The target was the ribosomal processing cysteine protease Prp from Entomoplasmatales.

Target sequence: MIKVKVKHESELIIQVEISGHAESGPYGQDLVCAAVSGITFGALNALDIHFSKDIDLEVLENKVIIKNKNLENQSLQTMLEMLKIQLSTIQSQYKQFIEIMEVY

Starting minibinder sequence: DPAAELAREMLEMARELLEEVAKELDEESVKRFRAQFSRIVKMYEDALAEEDPEEADRKAVQVIANVVRLMLALDLARNKKRRQ

Backbone model:
Amino acid sequence: MIKVKVKHESELIIQVEISGHAESGPYGQDLVCAAVSGITFGALNALDIHFSKDIDLEVLENKVIIKNKNLENQSLQTMLEMLKIQLSTIQSQYKQFIEIMEVY
Amino acid sequence: DPAAELAREMLEMARELLEEVAKELDEESVKRFRAQFSRIVKMYEDALAEEDPEEADRKAVQVIANVVRLMLALDLARNKKRRQ
């Protein structure tokens, strides 16, 4: 199962963690994992292009961690919210393959 | 088997990209990517050894998904290095 953890501070996104991409699972999970990988790495490239000084990216074999180092950057908040919405869009159709947990 | 043939072709593409990207990355990153690639090769071998055609197809699709993820990670690592 793919797990997404979105941490908030004062209603702003401070961290996004995505894991479980490489895990074996039921029929169809690998297609969902491929879609999530495209969304995730597309977002990582955009974040690195536009906000490299305001984020830390940790990319491991089965886990990605995005840390926000500038809560005053509104454009960064918008891009992190877009990533969350894209993952939620996949999750709405494939609920048994993706779990999204938000922490405030 | 179309999925197994595609998986093989994509593995070769990933191998070529890994060797290209390895020239630009630190030794520890290269070691981690090579280990990841080796695990995907093992998954491909398991798919070829599978006697049940439907399960072999599922395993081949799993290889494809993991190759896609590896190639995306390699591309990100190279792009980050070049931007520094």
């Amino acid at each position: 199962m793919i797990k997404v953890k979105v941490k908030h501070e004062s209603e702003l996104i401070i961290q996004v963690e995505i894991s479980g991409h490489a895990e074996s699972g039921p029929y169809g999970q690998d297609l969902v994992c491929a879609a999530v990988s495209g969304i995730t790495f597309g977002a990582l490239n955009a974040l690195d292009i536009h906000f490299s000084k305001d984020i830390d990216l940790e990319v491991l074999e089965n886990k990605v961690i995005i840390k926000n180092k500038n809560l005053e950057n509104q454009s960064l908040q918008t891009m992190l919210e877009m990533l969350k919405i894209q993952l939620s869009t996949i999750q709405s159709q494939y609920k048994q393959f993706i779990e999204i947990m938000e922490v405030y | 088997d179309p999925a197994a043939e595609l998986a093989r072709e994509m593995l070769e593409m990933a191998r070529e990209l890994l060797e290209e990207v390895a020239k630009e990355l630190d030794e520890e990153s290269v070691k981690r990517f090579r280990a990841q690639f080796s695990r995907i090769v093992k998954m491909y071998e398991d798919a070829l050894a599978e006697e049940d055609p439907e399960e072999a197809d599922r395993k081949a699709v799993q290889v494809i998904a993991n190759v896609v993820r590896l190639m995306l990670a390699l591309d990100l690592a190279r792009n980050k290095k070049r931007r520094q």

All structures and binding outcomes described here were computed, and none was measured.

The first mutant was Q62Y, in the binder's third helix, where Q62 hydrogen-bonded to target S24 and rested against D30. Predicted affinity was far lower. The mutant could not be placed reliably on the target, which left no contacts to explain the drop. The starting design remained the baseline.

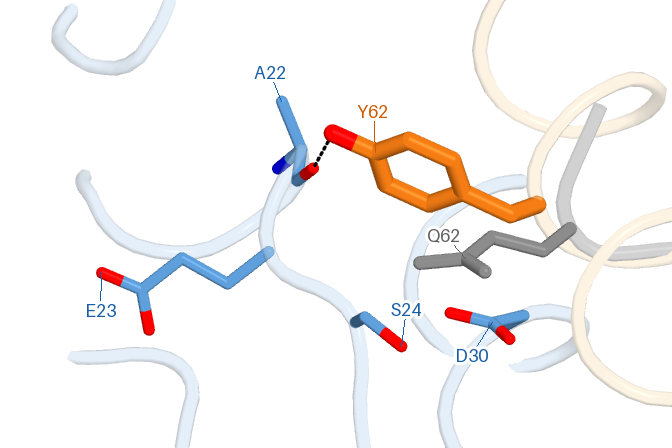
Q62Y near target A22, E23, S24 and D30, with the old side chain in gray, the new one in orange and target residues in blue. Here and below, any dashes link polar atoms that lie close in one sampled model; the text goes by what most predictions agree on, which may be fewer bonds.

V61R+K80R changed two sites on helix 3. Binder V61 only grazed target D30 and L31, while K80 formed a salt bridge with target D48. The pair was expected to enhance affinity greatly and became the baseline. R61 made a salt bridge with target D30, and R80 kept the bridge to D48 while also reaching target L57. Binder R58 gained a hydrogen bond to the target's G25 backbone. Long, positive side chains probably suited these two acidic sites, though neither swap could be credited alone.

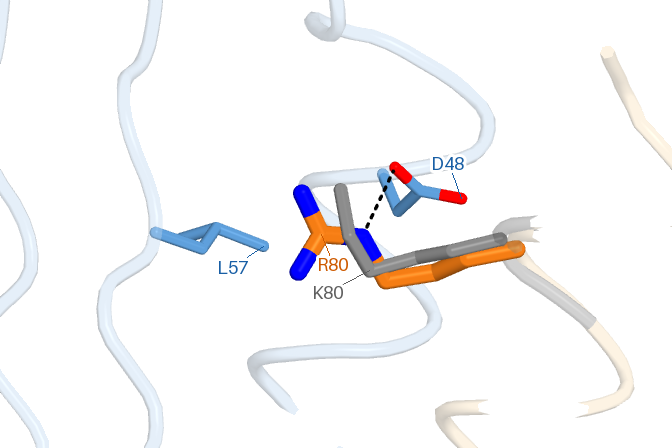
K80R beside target D48 and L57.

L76F replaced a helix 3 leucine that lay against target F41, L44 and N45. The swap was predicted to be beneficial and was kept. F76 retained those neighbours and added target V59, suggesting that the larger ring filled this mostly hydrophobic patch better. Elsewhere, binder D57 gained a hydrogen bond to target Y27, R80 gained one to the target's L57 backbone, and Q62 met target A22.

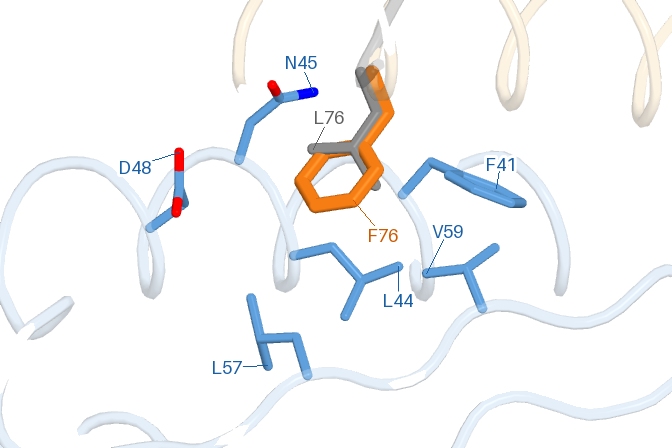
L76F among target F41, L44, N45 and V59.

On helix 2, Q36K altered a glutamine that touched target E61. It was expected to reduce affinity and was dropped. K36 formed a salt bridge with E61, but binder Q62 and N66 both lost contact with target A22. The new charge pair may have been worth less than the hold on that loop.

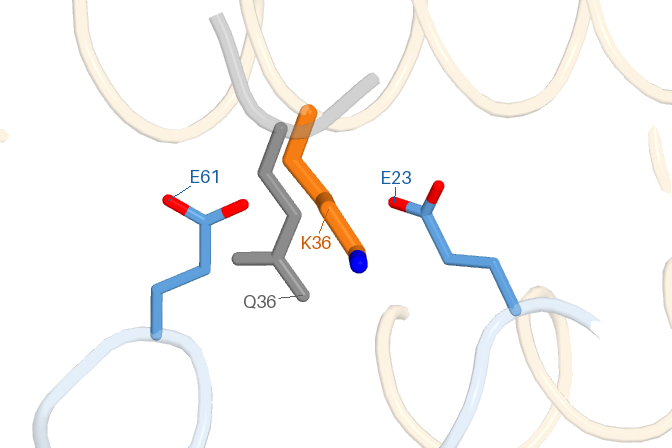
Q36K near target E23 and E61.

V67I enlarged a helix 3 residue that had no consistent contact with the target. The swap was predicted to be neutral, and the baseline kept valine. I67 made no lasting contact either, which probably explained why the extra carbon mattered so little.

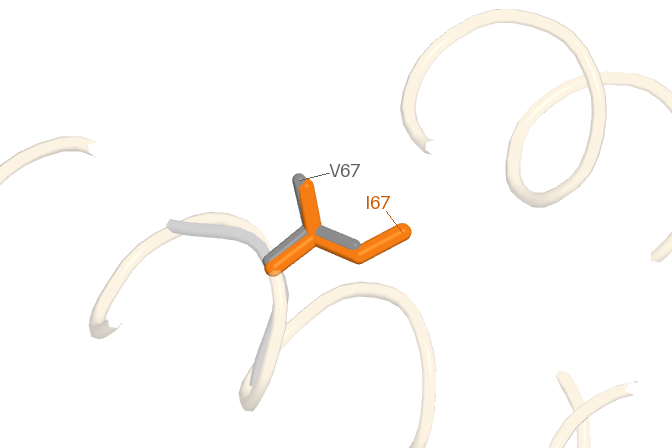
V67I, with no target residue near enough to be drawn.

Q62F returned to position 62, where the baseline's glutamine now rested on target A22. Predicted affinity was higher, and the swap was carried forward. F62 spread across target A22, E23, S24, G25, Q29 and D30, and binder M43 came against target E23. A flat, nonpolar ring appeared to fit this loop well. Tyrosine's much poorer result might have reflected a badly accommodated hydroxyl, but it had also been tried on a different baseline.

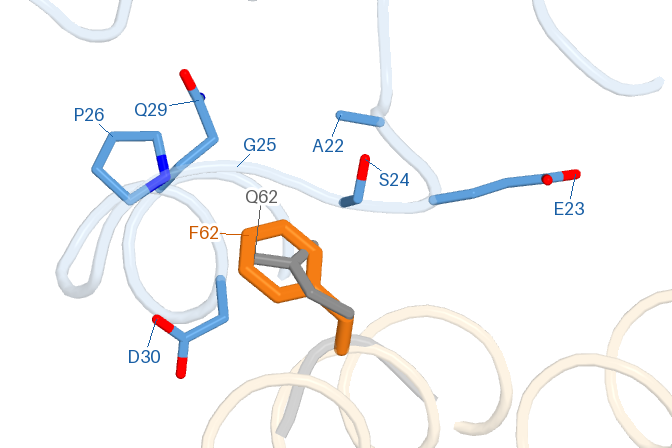
Q62F with target A22 through P26, Q29 and D30.

Q36I put a branched, hydrophobic residue in place of the helix 2 glutamine next to target E61. Predicted affinity was about the same, so Q36 stayed. I36 also touched E61, suggesting that this contact did not need a polar side chain.

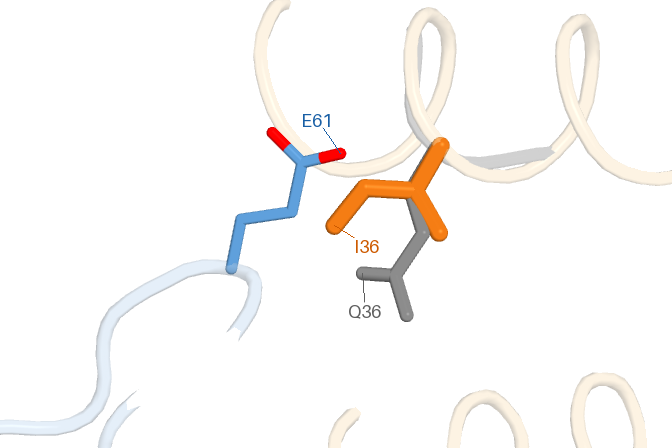
Q36I beside target E61.

F62K exchanged the ring lying across target A22 through G25, Q29 and D30 for a flexible, charged chain. The mutant was predicted to be strongly deleterious and was set aside. K62 only brushed A22 and D30. Binder M43 lost target E23, and binder E54 and R61 lost target Y27. A positive charge near the acidic D30 apparently could not replace the ring's broad packing.

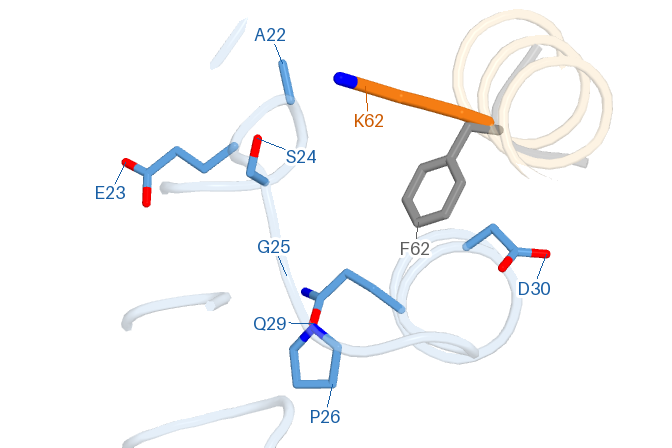
F62K with the target's A22 to P26 loop, Q29 and D30.

R61M removed the charge from a binder residue that, in this baseline, leaned on target Y27 and D30. The swap was expected to hurt, and arginine was retained. M61 touched D30 but no longer Y27. Arginine's reach to the aromatic ring, and perhaps its charge near the aspartate, seemed to matter.

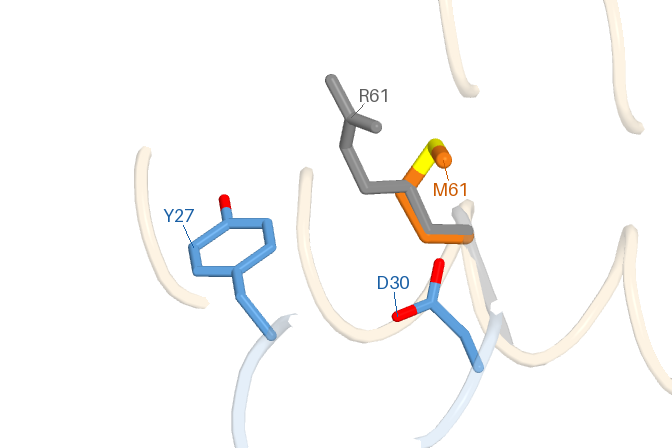
R61M next to target Y27 and D30.

R58Y came at an early turn of helix 3, where R58 hydrogen-bonded to the target's G25 backbone and held target Y27 through packing and a backbone hydrogen bond. Predicted affinity was lower, leaving the baseline unchanged. Y58 lay along target G25, P26 and Y27 and bonded to their backbone, but binder E54, D57 and R61 all lost their contacts with Y27. The tyrosine may have made its own contacts at its neighbours' expense.

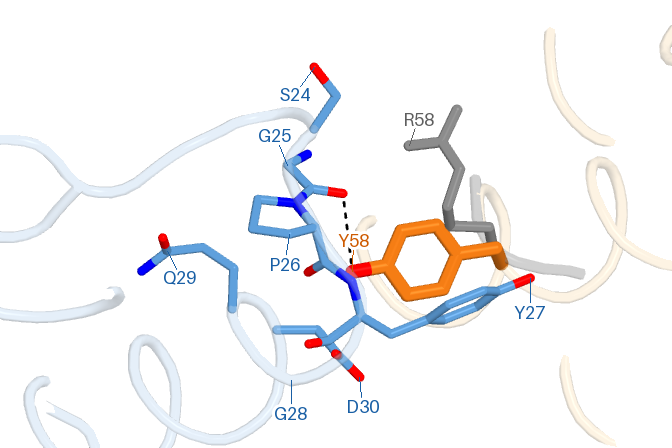
R58Y alongside target S24 through D30.

R69W, in the middle of helix 3, replaced an arginine that touched target H21, S37 and F41 and hydrogen-bonded to H21 and the target's E61 backbone. It was predicted to be harmless but no better, and was not adopted. W69 kept the H21 bond and the packing and added target T40 and V64, without the bond to E61. Elsewhere, binder F62 traded target A22 for P26, binder N66 and R80 gained packing on target A22 and L57 respectively, and binder M43 and N79 lost their contacts with target E23 and N45. Gains and losses plausibly cancelled.

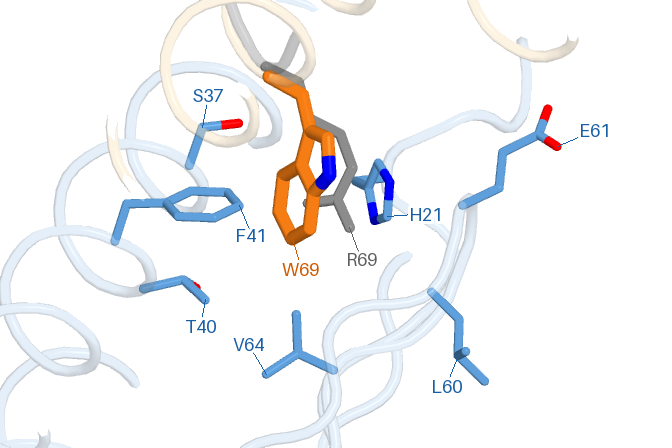
R69W among target H21, S37, T40, F41, E61 and V64.

D57W placed a bulky ring on helix 3 where the binder's aspartate hydrogen-bonded to target Y27. The swap was predicted to be harmful and was discarded. W57 rested against Y27 without that bond, while binder R61 regained a salt bridge with target D30. The small polar partner seemed to suit Y27 better than added bulk did.

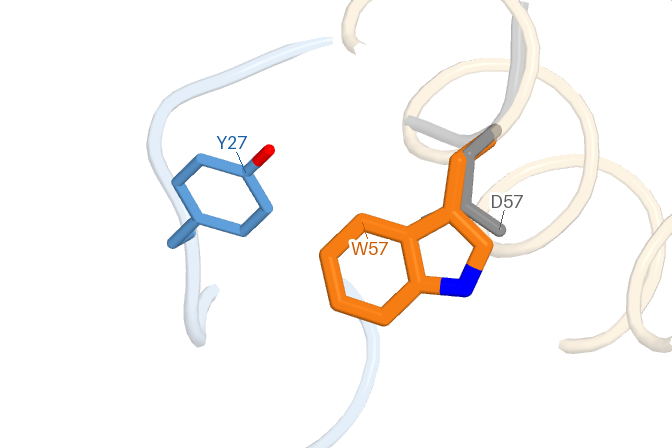
D57W beside target Y27.

R69H shortened the binder residue that sat against target H21, S37 and F41 and bonded to H21 and the E61 backbone. Predicted affinity was essentially unchanged, and R69 remained. H69 preserved the packing and the backbone bond, and hydrogen-bonded to S37 instead of H21. The site apparently did not require a full positive charge.

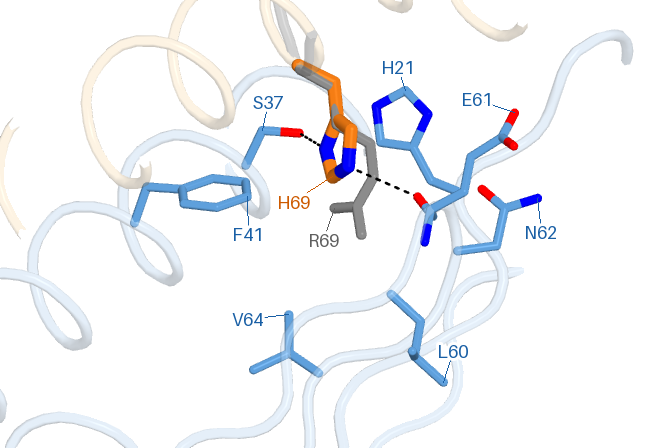
R69H near target H21, S37, F41 and E61.

R69E reversed the charge of that same arginine, with its links to target H21, S37, F41 and E61. This mutant was expected to reduce affinity and was not kept. E69 touched only H21. It lacked the S37 and F41 packing and the hydrogen bonding that arginine, tryptophan and histidine had all supplied, a likely cause of the decline. Repulsion from target E61 may have added to it.

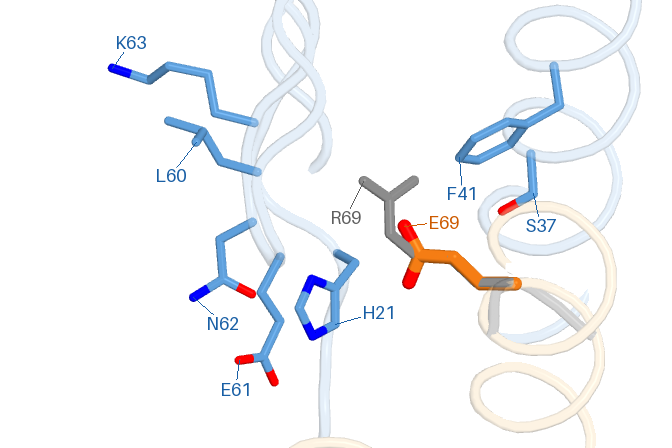
R69E with target H21, S37, F41 and L60 through K63.

R80K+R83Y altered the C-terminal end of helix 3. Both arginines formed salt bridges with target D48. R80 also bonded to the target's L57 backbone, while R83 bonded to target N45 and touched I49. Together the swaps were predicted to be deleterious, so both arginines stayed. K80 kept its salt bridge but not the backbone bond, and Y83 found no stable partner. Either loss could have been responsible.

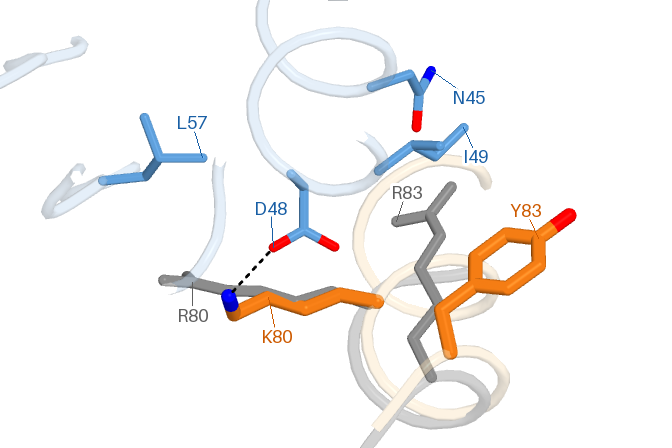
R80K+R83Y near target N45, D48, I49 and L57.

F76E put an acid where the binder's phenylalanine lay against target F41, L44, N45 and V59. Predicted affinity was far lower, and the baseline stood. No dependable bound arrangement emerged, so new contacts could not be read. A carboxylate was probably costly to bury in a patch that had accepted leucine and favored phenylalanine.

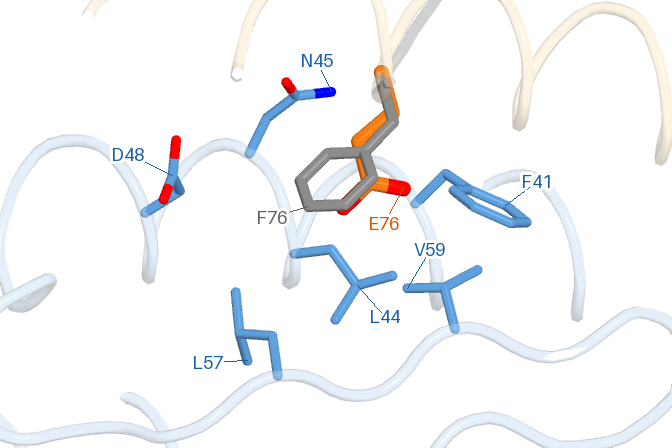
F76E overlaid on the baseline's pose, with target F41, L44, N45, D48, L57 and V59.

The best design overall carried V61R+Q62F+L76F+K80R. Its predicted affinity was far higher than that of the start, and its interface was modelled with confidence.

Final sequence: DPAAELAREMLEMARELLEEVAKELDEESVKRFRAQFSRIVKMYEDALAEEDPEEADRKARFVIANVVRLMLALDFARNRKRRQ

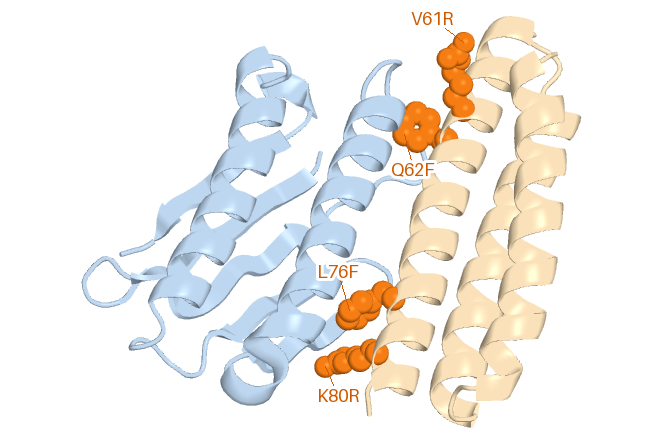
The whole final complex, with the target in pale blue, the binder in pale orange and side chains that differ from the start as orange spheres.

The predictions favored a binder whose third helix carried most of the interface, with phenylalanine at two sites: position 62 against the target loop around A22 to G25, and position 76 on the patch of target F41, L44 and V59. They also favored arginine near the target's aspartates, at binder position 61 by D30 and at 80 and 83 by D48, although the latter two were never tested singly. Binder D57, R58 and R61 appeared to hold target Y27 as a group. Position 69 accepted arginine, tryptophan or histidine, each able to hydrogen-bond while covering target H21, S37 and F41. Isoleucine at 36 or 67 made little difference.

The swaps predicted to be most harmful were tyrosine or lysine at binder position 62 and glutamate at 76. The predictions also disfavored glutamate at 69, methionine at 61, and the aromatic replacements tried at 57 and 58. As Q36K and R58Y suggested, a new salt bridge or hydrogen bond was best avoided when it came at the cost of the binder's existing hold on the target loop from A22 to Y27.